Side chain substitutions in a nanobody designed against a crustacean lysozyme

The surface that this nanobody covered on a lysozyme from Eumalacostraca was made of helices and neighbouring loops, with nonpolar side chains lying beside several acidic ones. All structures and effects on binding described here were computed, and none was measured.

Target sequence: MMHQFILSLVFVLMATSGTTKAELTDSCLACMCYAESAGCQMPDPPCKNDGWSDVCGPWSITYAYWMDGGYQGGDFYSCTSDWQCSESTVRAYMGRYVTDPTAHCEAYARTHVGGPWGAHQDWTLTFWHKVEYCLEENLITPPNLDTTLPK

Starting nanobody: EVQLVESGGGVVQPGGSLRLSCAASGFFLMFYDLYWYRQAAGIERELIASITRNGTAEYVDSVKGRFTISRDNSENTMYLQMNSLRAEDTGLYYCAAGTTALDVIVSEDDVYYWGQGTLVTVSS

Here is the predicted structure of the unmutated complex.
């Protein structure tokens, strides 16, 4: 009852409210990029075939993923070859499928590779551990250089 | 504690080369378009080079062919390779990060983060 009430109220208010909500952080998204493409670079060529479908861009997304992310840019290949469009597509996909307001990067990473049910499938843990390693070792996360850089 | 920090400035003779670096801390350069600005004594700061998130670089005519902007997302760093330096290249060089996506005109109002500047002196 309380969970359903919170879910209903949060749905109405989450477009405009600063209360607790699921968000894909920049750190998580950056480390997902690192885990998908070595060093988080635009692949050259932008797409490769993984034996079943093309996976494209720095986050290695499929056509189905792109569709679920809102058909951004109007063309799968041009969108996934563009950093802004790729990023926006991943964020939209996660907004659609990761709705738990307490979700953290594990849920996002596992949903990324396993789809809407990926957070509950053991095989997605391998990708999550790569993302987790990136987060823990600061492989792409900039150092926090508080007051130590006068120049 | 969000910073852009330039390095690599110094004194060089005409015809020489320098490589400037711009390292970000507290945020990720991969989400931004990046810029180099230059300010000579007594004039307004001017945009000299830009690079989009997609790696597309643009230059003002006075540096085209001599300067190369590049970025490395995994190092969270941007670079400016400056070759064939001239006396008129003397000035403070600032790196900047912003999110303007629409056209070739980049206003300083579109910049979210500025570096503090590194001095380049080209003297004979």
């Amino acid at each position: 009852m309380m969970h359903q009430f919170i879910l209903s109220l949060v749905f109405v208010l989450m477009a405009t409210s600063g209360t607790t909500k699921a968000e894909l952080t920049d750190s998580c998204l950056a480390c997902m990029c690192y885990a998908e493409s070595a060093g988080c670079q635009m692949p050259d060529p932008p797409c490769k075939n993984d034996g079943w479908s093309d996976v494209c861009g720095p986050w290695s997304i499929t056509y189905a993923y792109w569709m679920d992310g809102g058909y951004q840019g109007g063309d799968f290949y041009s969108c996934t070859s563009d950093w802004q469009c790729s990023e926006s597509t991943v964020r939209a996909y996660m907004g659609r499928y990761v709705t738990d307001p307490t979700a953290h990067c594990e849920a996002y990473a596992r949903t990324h590779v396993g789809g809407p049910w990926g957070a509950h499938q053991d095989w997605t843990l391998t990708f999550w551990h790569k993302v987790e390693y990136c987060l823990e070792e600061n492989l792409i996360t900039p150092p926090n250089l508080d007051t130590t850089l006068p120049k | 504690e969000v910073q852009l920090v330039e390095s690599g400035g110094g004194v060089v003779q005409p015809g020489g080369s320098l490589r400037l670096s711009c390292a970000a801390s507290g945020f990720f350069l991969m989400f931004y378009d990046l810029y180099w600005y230059r300010q000579a004594a007594g004039i307004e700061r001017e945009l000299i080079a830009s690079i989009t998130r997609n790696g597309t670089a643009e230059y003002v005519d006075s540096v085209k062919g001599r300067f190369t902007i590049s970025r490395d997302n995994s190092e969270n760093t941007m670079y400016l390779q400056m070759n064939s330096l001239r006396a008129e290249d003397t000035g403070l060089y600032y790196c900047a990060a912003g999110t303007t996506a629409l056209d070739v005109i980049v206003s300083e109002d579109d910049v979210y983060y500025w570096g503090q500047g590194t001095l380049v002196t080209v003297s004979s």

Numbering ran sequentially along each chain, without an antibody scheme. In the binder's first antigen-binding loop, CDR1, F28 lay against target D26, S27, A30, I140 and T141. Binder M30 sat among target A30, C33, C40, W59 and W83, while binder F31 met target D26, L29 and E87. In CDR2, R53 touched target Q84, and N54 hydrogen-bonded to target D82 and the backbone of W83. Framework residues S74 and N76 rested on target G39 and P142, respectively.

1. The variant with F to H at position 31 was predicted to be far less able to bind the target than the starting design. The CDR1 phenylalanine had rested against target D26, L29 and E87, whereas the histidine variant could not be placed reliably. A smaller, more polar ring was probably a poor partner for the leucine and the carbon portions of the acidic side chains. The starting design remained the current lead.

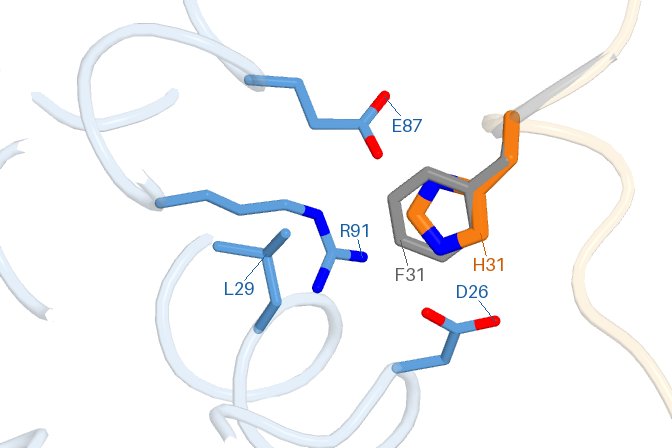
F to H at position 31, overlaid on the earlier pose, with the old side chain gray, the new one orange and target D26, L29, E87 and R91 blue. Dashes in these pictures mark polar contacts in a single prediction; the text goes by what most predictions agree on, which may be fewer bonds.

2. With N to S at position 54, the modelled interaction suffered greatly. The CDR2 asparagine had hydrogen-bonded to both target D82 and the backbone of target W83, and no dependable arrangement emerged without it. Serine, although also polar, may have been too short to bridge these partners. Asparagine was retained.

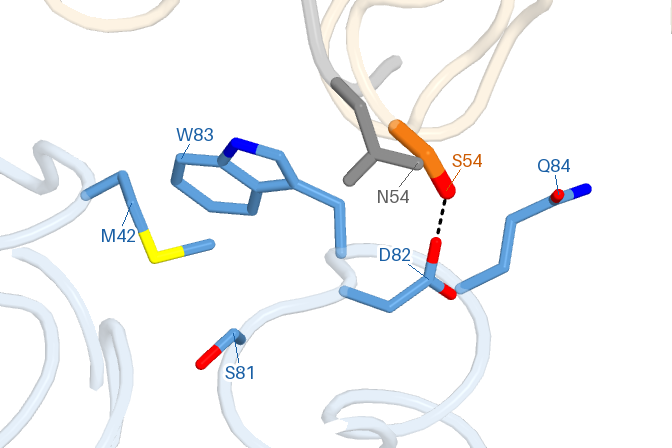
N to S at position 54, beside target S81, D82, W83 and Q84.

3. For Y to N at position 112, tighter binding was computed. Neither side chain made a consistent contact with the target from this CDR3 position, but framework D72 gained a hydrogen bond to target Q41. The benefit may therefore have been indirect, although the contacts did not show how it arose. This design became the current lead, and N112 was carried forward.

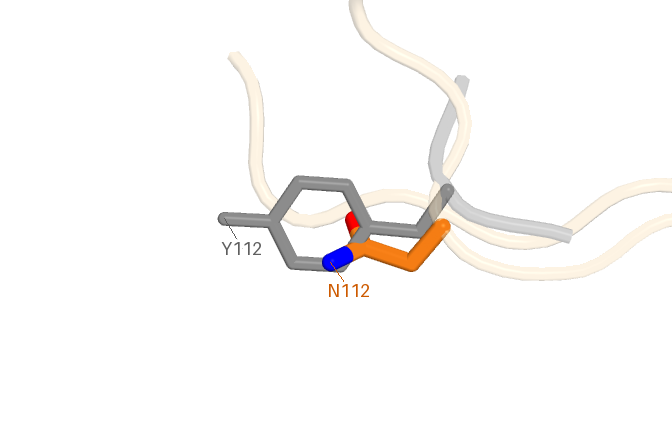
Y to N at position 112, with no target residue close enough to be drawn.

4. Substituting F to D at position 28 was expected to leave the nanobody much less able to bind. In the current lead, this CDR1 ring covered target D26, S27 and A30; with aspartate, the binder's placement became uncertain. The substitution removed a broad nonpolar surface and may also have brought a negative charge too near target D26. It was not kept.

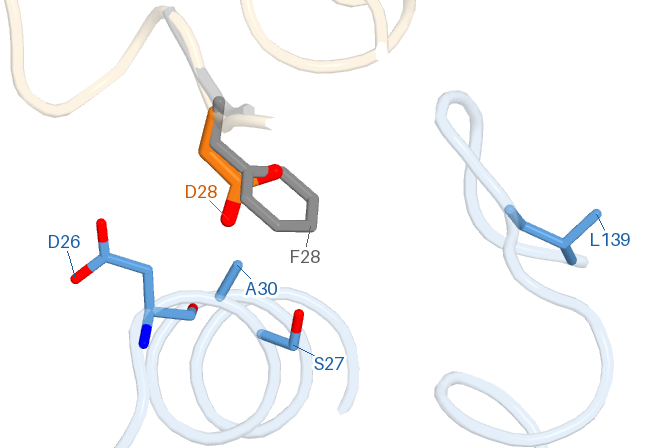
F to D at position 28, overlaid on the earlier pose beside target D26, S27, A30 and L139.

5. The predicted interaction suffered with F to Y at position 28. Tyrosine preserved the contacts with target D26, S27 and A30 and also reached target I140 and T141. Elsewhere, however, the backbone of binder N73 lost a hydrogen bond to target Y34. Accommodating the added hydroxyl may have cost more than the wider local packing returned, and the current lead stood.

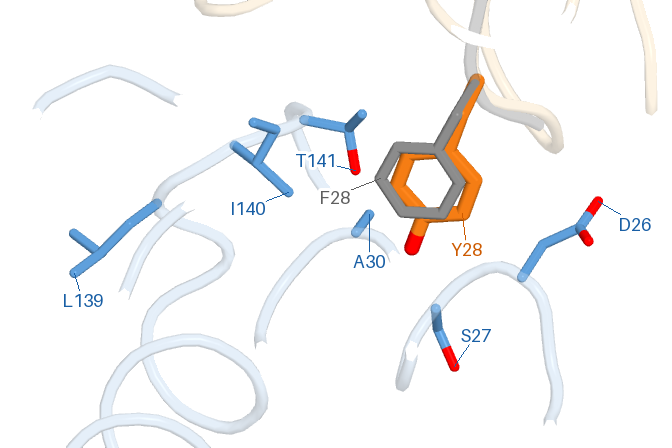
F to Y at position 28, with target D26, S27, A30, I140 and T141.

6. Much weaker binding was computed for R to Q at position 53. The CDR2 arginine had lain against target W83 and Q84, and the glutamine variant yielded no trustworthy complex. Arginine's length and positive charge plausibly both suited this acidic neighbourhood, but glutamine changed the two together, so their contributions could not be separated. Arginine stayed.

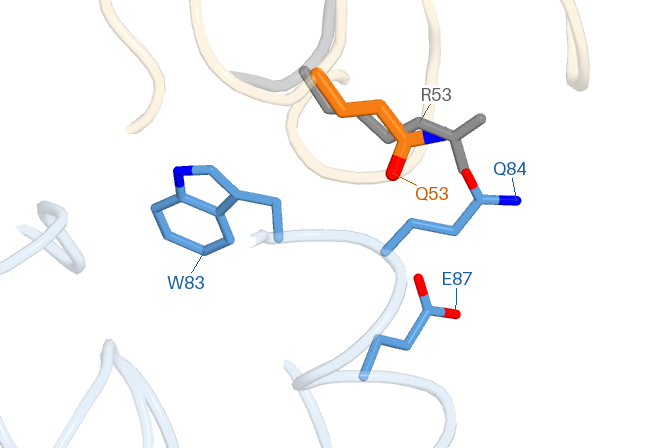
R to Q at position 53, overlaid on the earlier pose beside target W83, Q84 and E87.

7. The design with M to G at position 30 was predicted to be far less able to bind. From CDR1, methionine had reached into the nonpolar cluster of target A30, C33, C40, W59 and W83. With glycine, no binding position could be assigned with confidence. Removing the side chain presumably left that cluster uncovered and may have loosened the loop as well. The current lead was unchanged.

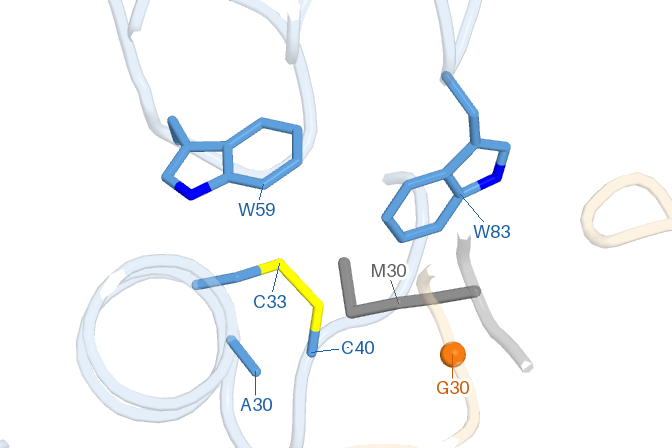
M to G at position 30, among target A30, C33, C40, W59 and W83.

8. With F to Y at position 31, the modelled interaction suffered severely. Phenylalanine had contacted target D26, L29, A30 and E87. Tyrosine gained a hydrogen bond to the backbone of target D26 but lost target L29 and A30. The binder also shifted, and its N73 backbone no longer bonded to target Y34. The new polar contact apparently could not make up for these losses, and phenylalanine was retained.

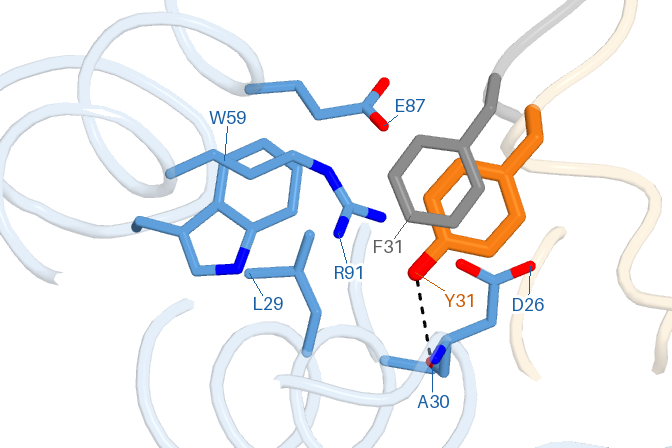
F to Y at position 31, with target D26, L29, A30 and E87.

9. For N to K at position 54, the computed binding was much weaker. Asparagine's hydrogen bonds to target D82 and the W83 backbone gave way to an uncertain placement. Although lysine offered a charge opposite to that of the aspartate, its long, flexible chain probably could not reproduce the geometry of a compact amide. The substitution was discarded.

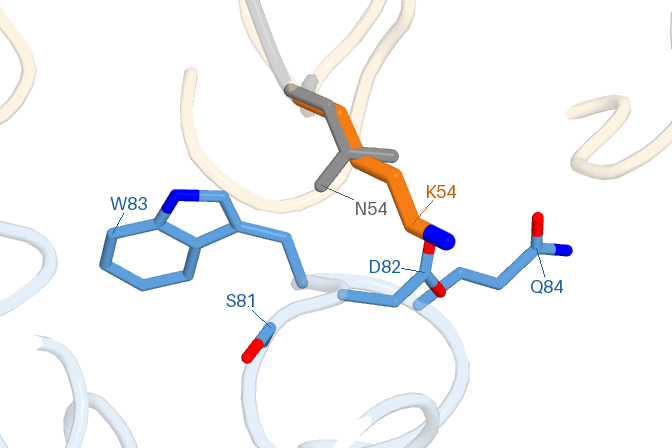
N to K at position 54, overlaid on the earlier pose beside target S81, D82, W83 and Q84.

10. Substituting D to N at position 33 was expected to leave the nanobody better able to bind. This CDR1 position had no persistent target contact before or after, but binder R53 gained a salt bridge with target E87. Removing a negative charge may have freed the arginine to pair with the target, or eased repulsion from its acidic surface. The design carrying both N33 and N112 became the current lead.

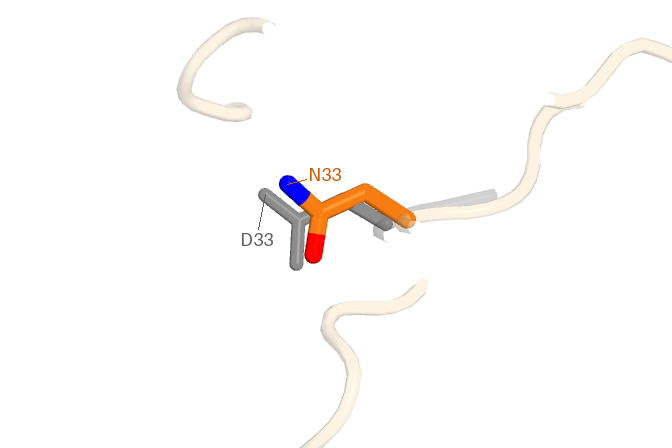
D to N at position 33, with no target residue near enough to be shown.

11. The predicted interaction suffered greatly with F to M at position 28. In the current lead, the ring lay on target S27, A30 and L139, whereas methionine met target D26, S27, T141 and L145. The binder moved, its M30 lost target C33, and its N73 lost hydrogen bonds to target Y34 and the C40 backbone. A flexible nonpolar chain seemed unable to seat the binder as the ring had, and it was not adopted.

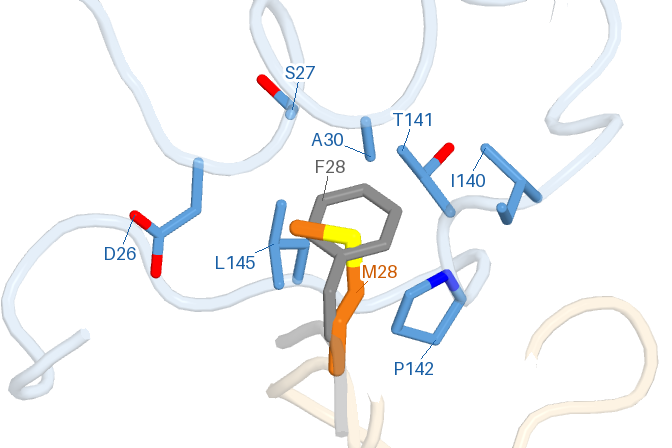
F to M at position 28, with target D26, S27, A30, T141 and L145.

12. For N to S at position 54, now alongside N33 and N112, much weaker binding was again computed. Asparagine had still linked target D82 and the W83 backbone, and the serine variant again lacked a reliable placement. The gains elsewhere had apparently not made these hydrogen bonds dispensable. The current lead stood.

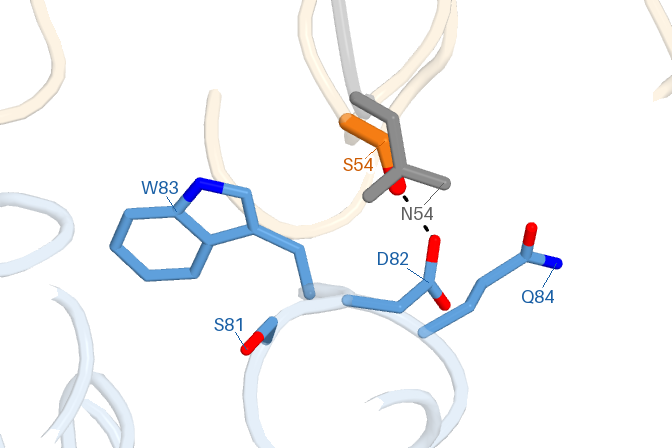
N to S at position 54, near target S81, D82, W83 and Q84.

13. Introduced into the current lead, F to Y at position 31 was predicted to leave the nanobody far less able to bind. Phenylalanine had covered target D26, L29, A30 and E87, and this time tyrosine gave no credible complex. Its poor showing in both backgrounds suggested that the site did not readily accommodate a hydroxyl on the ring. Phenylalanine stayed.

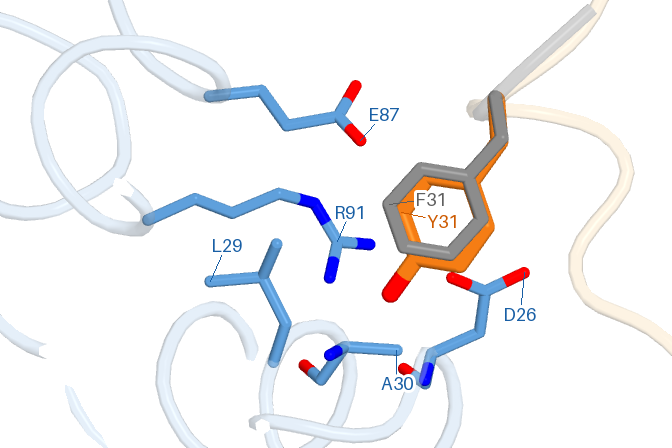
F to Y at position 31, overlaid on the earlier pose beside target D26, L29, A30, E87 and R91.

14. With N to D at position 54, the modelled interaction suffered. Aspartate touched target D82 and W83 and kept the hydrogen bond to the W83 backbone, but the bond to target D82 was replaced by a close approach of like charges. Its resemblance in shape to asparagine may explain why the penalty was smaller than for serine or lysine. It was not carried forward.

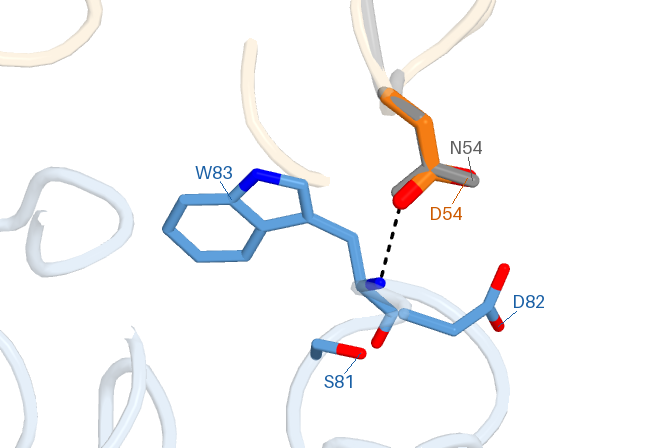
N to D at position 54, beside target S81, D82 and W83.

15. Weaker binding was computed for F to L at position 28. The ring's contacts with target S27, A30 and L139 were exchanged for contacts with target D26, T141, P142 and L145. As the binder shifted, its M30 lost target C33, its F31 lost target A30, and its N73 backbone lost the bond to target Y34. This again suggested a positioning role for the ring, although the contacts did not explain why leucine cost less than methionine. The current lead was retained.

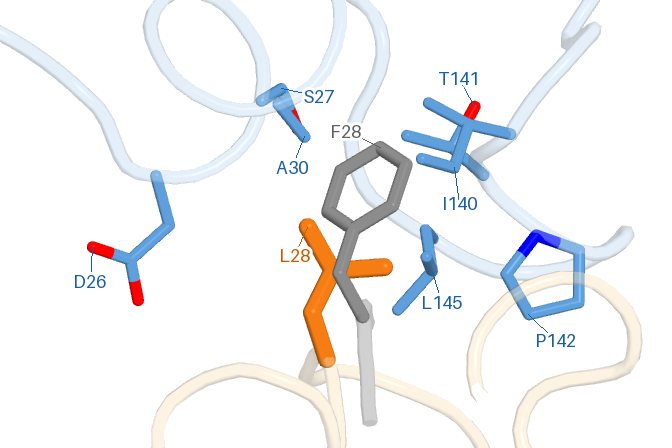
F to L at position 28, with target D26, S27, A30, T141, P142 and L145.

The best design of the series combined Y to N at position 112 with D to N at position 33. Its predicted binding was far better than that of the starting design, and its interface was modelled with moderate confidence.

Final nanobody: EVQLVESGGGVVQPGGSLRLSCAASGFFLMFYNLYWYRQAAGIERELIASITRNGTAEYVDSVKGRFTISRDNSENTMYLQMNSLRAEDTGLYYCAAGTTALDVIVSEDDVNYWGQGTLVTVSS

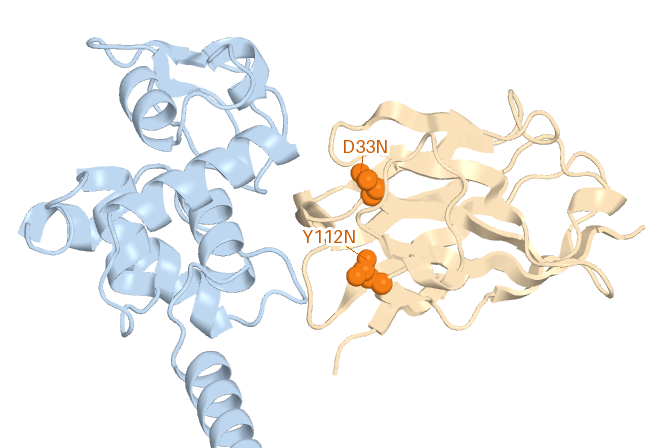
The final complex, with the target pale blue, the binder pale orange and the substituted binder side chains N33 and N112 as orange spheres.

Against this target, the predictions favored nonpolar packing from CDR1 beside precise polar contacts from CDR2. Phenylalanine was preferred at binder positions 28 and 31, around target A30, with methionine at position 30 reaching target W59 and W83. Arginine at binder position 53 suited target W83 and E87, while asparagine at position 54 matched target D82 and the W83 backbone. Framework D72, N73 and S74 added hydrogen bonds, though their importance was not tested by substitution. Away from direct contact, asparagine was favored at binder positions 33 and 112.

The predictions argued against replacing or hydroxylating either phenylalanine ring, removing the methionine side chain, or exchanging the arginine for a shorter neutral residue. They also disfavored a shorter or longer side chain at binder position 54, and acidic residues facing target D26 or D82.